Q: What is the target?

A: A DUF3081 domain-containing protein from Endozoicomonas, or possibly one domain of it.

Q: Here is the target sequence: MDHHVDIQKCLVAFARILEKGERLEDSYLLDGITARSMDDGYTVTLSNRDCLLTIYFHNKFGLESTSQTTMDTFIKHLYQIAEQ

And here is the starting minibinder, 93 residues long: DDDDDDDDNDLLFLAVMLIVEATKLAKAAAKKSDKPEELFRAMQRVKTQLSEVKQELKKENKDDDNAKEFIKVLDKAIQVLQQQQQKLKKQIQ

In silico complex, binder last:
């Protein structure tokens, strides 16, 4: 079940969370989504309670979720954030 | 020039990492750095890199809505660094 994930929109969502989100010690939080950058300089994550999207340099990514439904909801939410 | 696999997402990823770095530098300035000259120079390097990425996004992605949104965030990050640099300059003097 490969879903097309628009990584560009996910990166826009990441940038929006950094701009508008609540700043925590090692991350940013907006609308229940946590944005974090890793110390390796090549990895960022977006997560909620159910899903983890890991984006690597060179358009690589990993997506973990508790279900297809939670994955679809999470991705839709990221796109909504990117469009604000 | 020597890499044929030019990925538009690499430029956006670089923009994200520079925004992250700008945020870290602005946070460091708020904590009364004991090395304000080093912090000023680091901010200058990141500001230059942000400006370069912004110009590349404009060239490669004129009609792309995602690029336009990134440019807005990049401009904000540059502005924040400029404001912090002005404060540091007074502290150094």
């Amino acid at each position: 079940m490969d879903h097309h994930v628009d990584i560009q929109k996910c990166l826009v969502a990441f940038a929006r969370i950094l701009e508008k989100g609540e700043r925590l010690e090692d991350s940013y939080l907006l609308d229940g989504i946590t944005a974090r950058s890793m110390d390796d300089g090549y990895t960022v994550t977006l997560s909620n309670r159910d899903c983890l999207l890991t984006i690597y340099f060179h358009n690589k990514f990993g997506l973990e979720s508790t279900s297809q439904t939670t994955m679809d909801t999470f991705i839709k939410h990221l796109y909504q954030i990117a469009e604000q | 020039d020597d890499d044929d696999d030019d990925d538009d997402n690499d430029l956006l990823f670089l923009a994200v990492m520079l925004i992250v770095e700008a945020t870290k530098l602005a946070k460091a300035a708020a904590k009364k750095s004991d090395k304000p000259e080093e912090l000023f120079r680091a901010m200058q390097r990141v500001k230059t890199q942000l400006s370069e990425v912004k110009q590349e996004l404009k060239k490669e992605n004129k009609d792309d809505d995602n690029a336009k949104e990134f440019i807005k965030v990049l401009d904000k990050a540059i502005q924040v660094l400029q404001q912090q640099q002005q404060k540091l300059k007074k502290q150094i003097q």

Where do they meet?

A: The binder's first and third helices lie against a site that includes the target's helix from Ile7 to Glu19, neighbouring strands, and a loop carrying Phe57, His58 and Asn59. All structures and binding effects here are predicted, not measured.

Q: Each variant changes the parent sequence, meaning the best binder so far. Does N9T/V16A give the target a stronger partner?

A: Yes, a far stronger predicted partner, and both changes are kept. In the binder's first helix, Thr9 retains the hydrogen bond to target Gln8 and still touches Asn59, though without bonding to it. Ala16 stays against target Phe14 but leaves Leu11. Smaller side chains may let the helix settle better, but neither change can be credited alone.

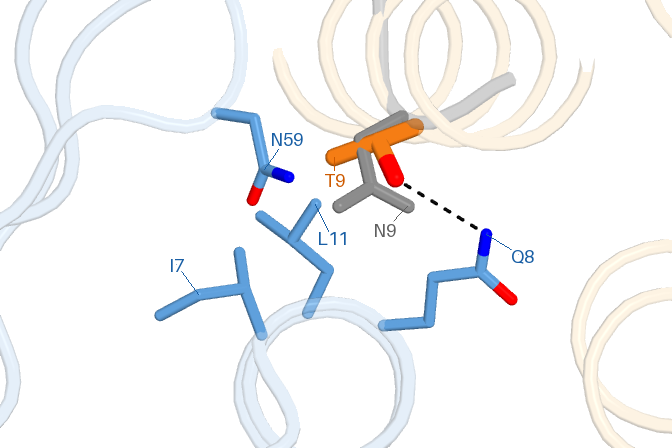
N9T beside target Ile7, Gln8, Leu11 and Asn59, with the old side chain gray, the new one orange and target residues blue. Each close-up shows one of several predicted models, with close polar atoms joined by dashes; the text counts only contacts that most of the models share.

Q: Should I expect D10Y/K76N to boost binding?

A: No, expect a steep decline. Binder Asp10 hydrogen-bonds to both the side chain and backbone of target His58, whereas tyrosine keeps only the contact with Phe57. Binder position 76 merely grazes target Glu19 either way, so the lost bonds are the likelier cause.

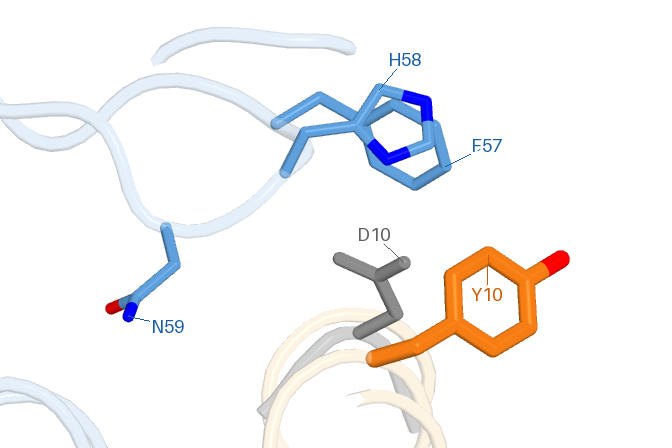
D10Y beside target Phe57, His58 and Asn59.

Q: How does I19F/F70Y fare against the parent sequence?

A: It is predicted to fare worse. Binder Phe19 adds target Ala15 and Glu19 to its Leu18 contact, and Tyr70 gains a hydrogen bond to the backbone of target Leu11. Target Glu19 also trades contact with binder Val73 for a salt bridge to Lys76. These contacts, mostly gains, do not explain the decline.

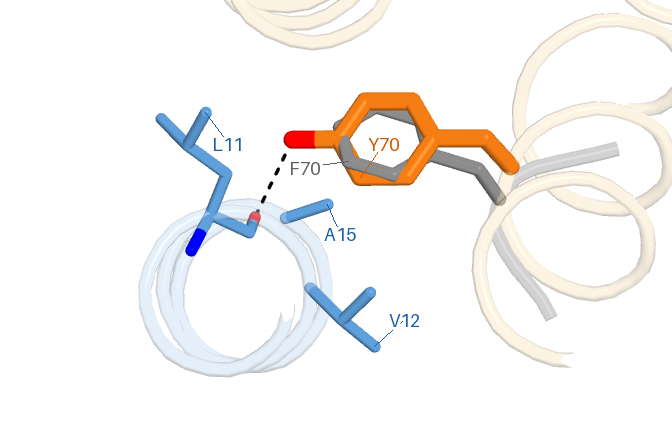
F70Y beside target Leu11, Val12 and Ala15.

Q: Is D5Q/M17K/F70M better, worse or a tie?

A: Better, as modelled, so it becomes the parent sequence. Binder Gln5 stays peripheral, and Lys17 rests on target Gly41 as methionine did. In the third helix, Met70 keeps target Val12 and Ala15 but releases Leu11, which binder Leu12 now touches. Binder Asn66 gains a hydrogen bond to target Gln8. Flexible methionine may ease the fit, though its effect is not isolated.

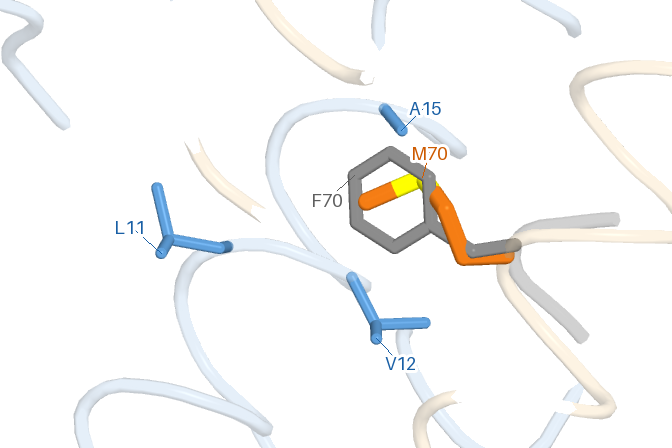
F70M beside target Leu11, Val12 and Ala15.

Q: Is L12K/F13K/V20R harmful or helpful?

A: Very harmful, by prediction, and the binder cannot be placed reliably. In the parent sequence, Phe13 nestles among target Leu11, Tyr42, Thr43, Val44, Ile55, Tyr56 and Phe57. Binder Leu12 meets target Gln8 and Leu11, while Val20 covers target Phe14, Leu18 and Ser37. Burying positive charges on this largely nonpolar surface is probably costly.

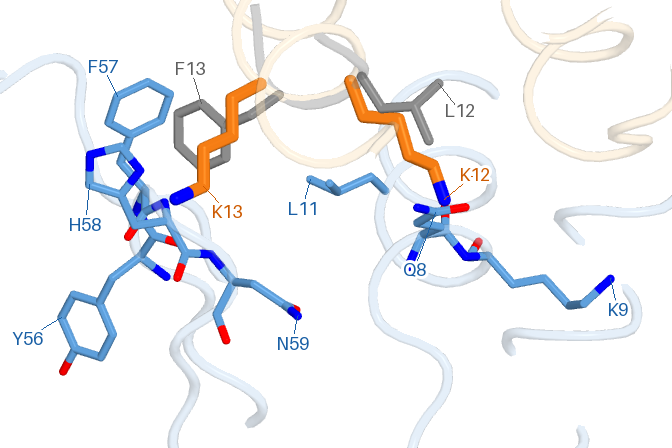
F13K and L12K laid onto the parent's pose, near target Gln8, Leu11, Tyr56 and Phe57.

Q: Does F13M/N66K make a stronger partner?

A: No, a weaker one is predicted. Binder Met13 keeps much of the pocket but loses target Tyr42 and Tyr56. Lys66 exchanges the hydrogen bond to target Gln8 for a salt bridge to Asp6, and the binder's own Asp6 loses its bond to target Asn59. Methionine may fill the pocket less well than a ring, although either change could be responsible.

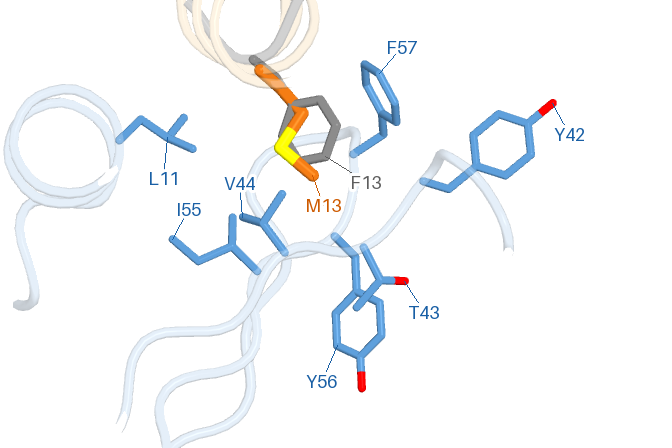
F13M among target Leu11, Tyr42, Val44, Ile55, Tyr56 and Phe57.

Q: Is a boost likely from F13G/E69D?

A: No, expect a large decline, with no dependable bound arrangement. Glycine removes the binder's pocket-filling ring and tends to destabilize helices. Aspartate shortens the side chain that formed a salt bridge with target Arg16. The emptied pocket seems the likelier problem.

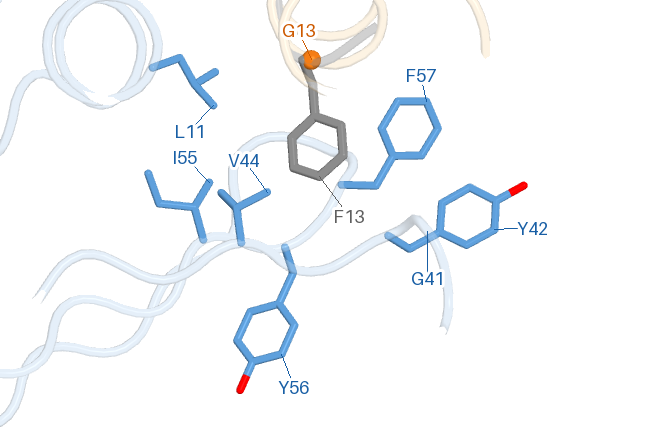
F13G laid onto the parent's pose, near target Leu11, Tyr42, Val44 and Phe57.

Q: How does V20A/T23W/E69F fare?

A: It fares worse in the predictions. Binder Ala20 loses target Phe14 and only brushes Leu18 and Ser37. Trp23 stays on target Tyr28 but moves its hydrogen bond to the Leu18 backbone, while Phe69 gives up target Arg16 to lie on Val12. The bond from binder Asn66 to target Gln8 also goes. The added rings may not make up for these losses.

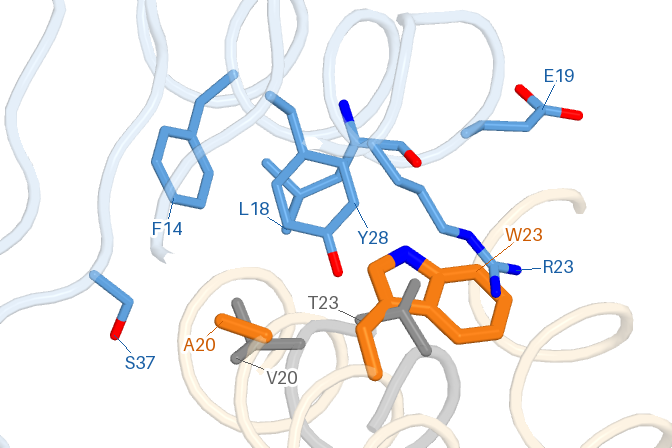
T23W and V20A beside target Phe14, Leu18, Tyr28 and Ser37.

Q: Which tag fits T23M/E69A: better, worse or tie?

A: Better, by prediction, and both changes carry forward. Binder Met23 lies against target Tyr28 without threonine's hydrogen bond, and methionine generally suits aromatic neighbours. Ala69 loses the salt bridge to target Arg16, but binder Lys72 also no longer sits near that like charge. Better packing or less repulsion could account for the gain.

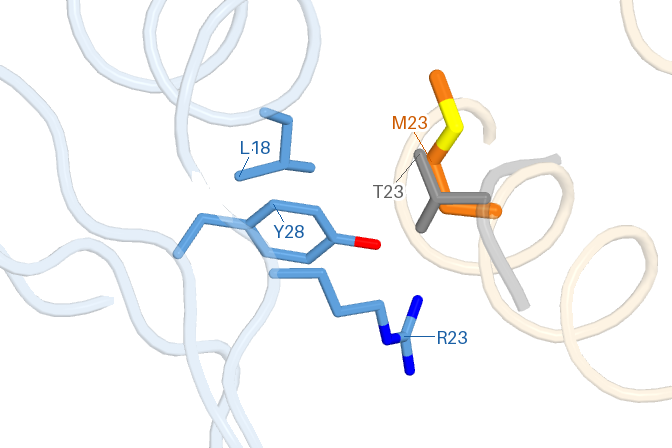
T23M beside target Leu18, Arg23 and Tyr28.

Q: Does L14I/A30D/V73L help or harm?

A: Neither, as modelled, so the parent sequence stays. Binder Ile14 newly reaches target Phe57, Leu73 adds target Arg16 to Ala15 and Glu19, and position 30 still has no lasting contact. Binder Lys17 gains a hydrogen bond to target Ser37, yet these additions bring no evident benefit.

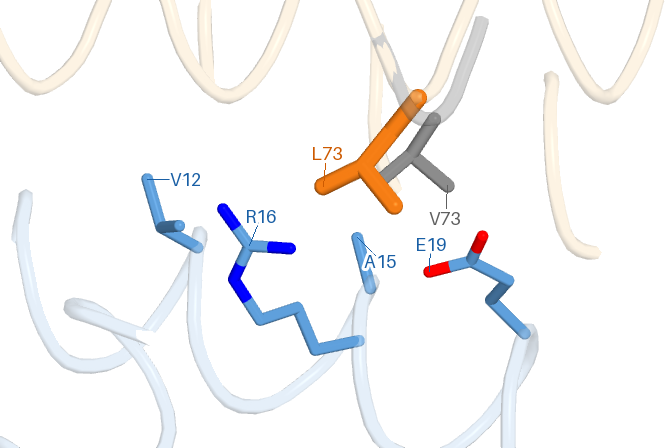
V73L beside target Val12, Ala15, Arg16 and Glu19.

Q: Does the target get a stronger partner with D10S/K17F/V20K?

A: No, a weaker one is expected. Binder Ser10 still bonds to target His58 but no longer to its backbone, and Phe17 loses lysine's hydrogen bond to the backbone of target Gly41. Lys20 bonds to target Ser37 but leaves Phe14. Each change gives something up, so the cost may be shared.

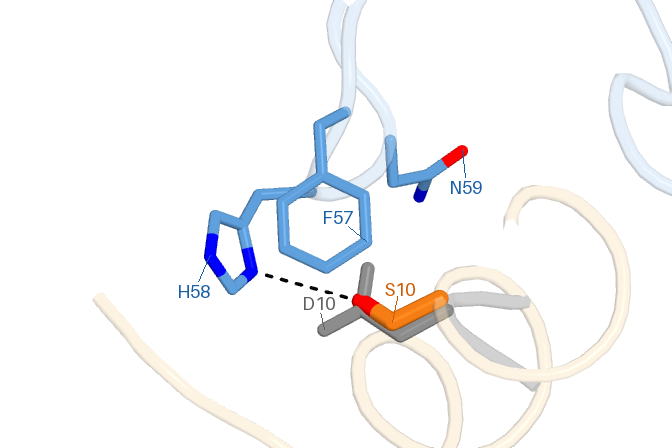
D10S beside target Phe57, His58 and Asn59.

Q: Should A26V/Q79A boost binding?

A: No, expect essentially no change. These positions, in the binder's first and third helices, make no persistent contact with the target before or after.

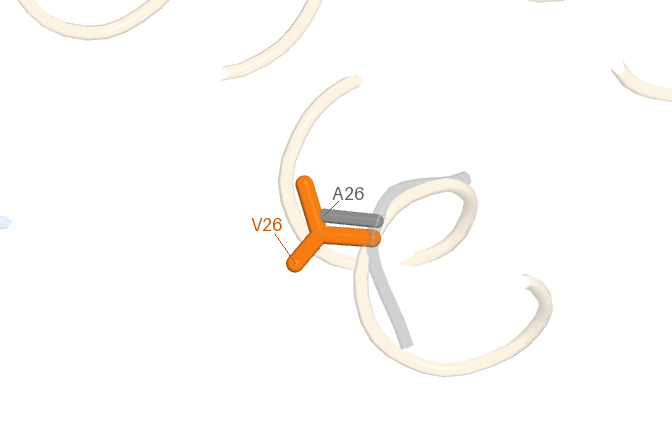
A26V, with no target residue close enough to draw.

Q: How does F13Q/I19F compare with the parent sequence?

A: It is predicted to fare far worse. Binder Gln13 hydrogen-bonds to the backbones of target Tyr42 and Tyr56 but loses Thr43, Val44 and Ile55. Phe19 again spreads onto target Ala15 and Glu19, and binder Met23 comes off target Tyr28. Polar bonds seem a poor substitute for nonpolar packing, although I19F may contribute too.

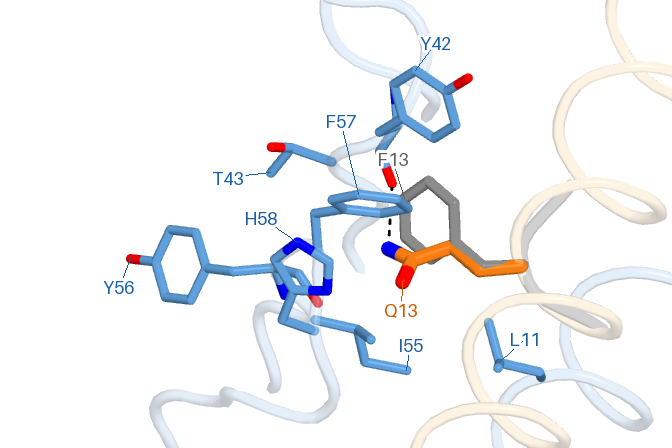
F13Q among target Leu11, Tyr42, Ile55, Tyr56 and Phe57.

Q: How would you tag D10N/A16H/A69M: better, worse or tie?

A: Worse, by a large computed margin. Binder Asn10 keeps the backbone bond to target His58 but loses the side-chain one. His16 adds target Val44 and a bond to Ser37, and Met69 rests on target Val12 and Glu83. Meanwhile, binder Asp6 loses its bond to target Asn59, and Asn66 its bond to target Gln8. Histidine's bulk may shift the binder, or aspartate's charge may be missed.

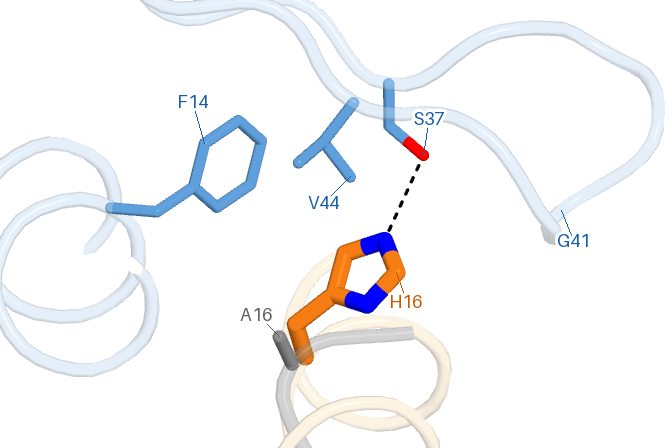
A16H beside target Phe14, Ser37, Gly41 and Val44.

Q: Is F40Y/V73L harmful or helpful?

A: Neither, the predictions suggest. Position 40, in the binder's second helix, stays out of the interface. Leu73 again reaches target Arg16, and binder Lys17 again bonds to target Ser37, so leucine appears tolerated without being an advantage.

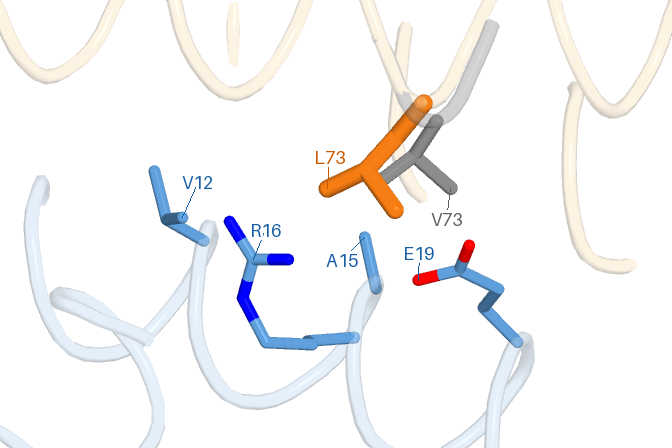
V73L beside target Val12, Ala15, Arg16 and Glu19.

Q: Does A30D/D64N give the target a stronger partner?

A: No, an equivalent one is predicted. Binder Asp30 makes no lasting contact. Asn64, in a binder loop, gains a hydrogen bond to target Gln8, which may do little more than replace bonds to water.

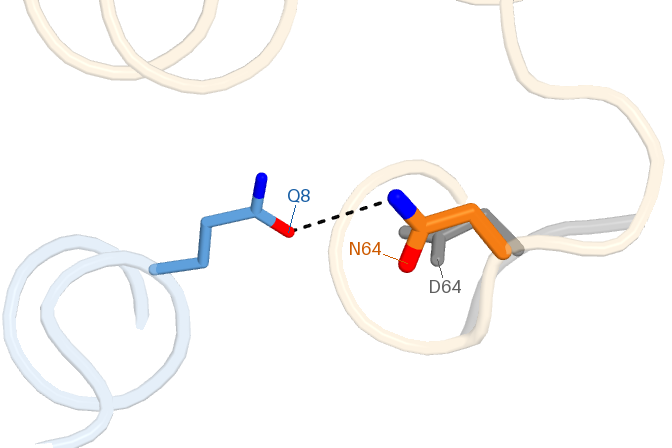
D64N beside target Gln8.

Q: Which design is best overall?

A: The one carrying D5Q/N9T/V16A/M17K/T23M/E69A/F70M. It is predicted to bind far better than the start, with a confidently modelled interface.

Its sequence is: DDDDQDDDTDLLFLAAKLIVEAMKLAKAAAKKSDKPEELFRAMQRVKTQLSEVKQELKKENKDDDNAKAMIKVLDKAIQVLQQQQQKLKKQIQ

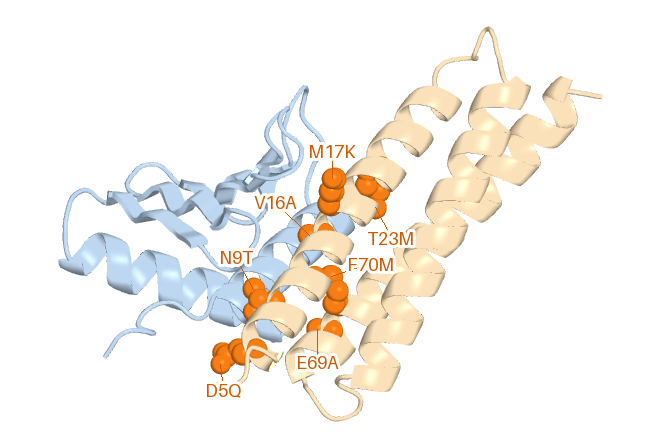
The final complex, with the target pale blue, the binder pale orange and side chains that differ from the start as orange spheres.

Q: What does this target want from a binder?

A: The predictions favor a first helix with aromatic Phe13 in the pocket around target Val44, Ile55 and Phe57, and Asp10 hydrogen-bonding to target His58. They also favor compact, polar Thr9 by target Gln8, small Ala16 and nonpolar Val20 against target Phe14, Lys17 reaching the backbone of target Gly41, and Met23 on target Tyr28. From the third helix, Asn66 bonds to target Gln8, while nonpolar Met70 and Val73 cover target Val12 and Ala15. A salt bridge to target Arg16 appears dispensable.

Variants are predicted to suffer when they replace binder Phe13 or Asp10, put charges at 12 or 20, shrink 20, or add bulk at 16 or 19. These changes all come in combinations, so each preference is an inference. Extra contacts at the rim of the site are no assurance of better predicted binding.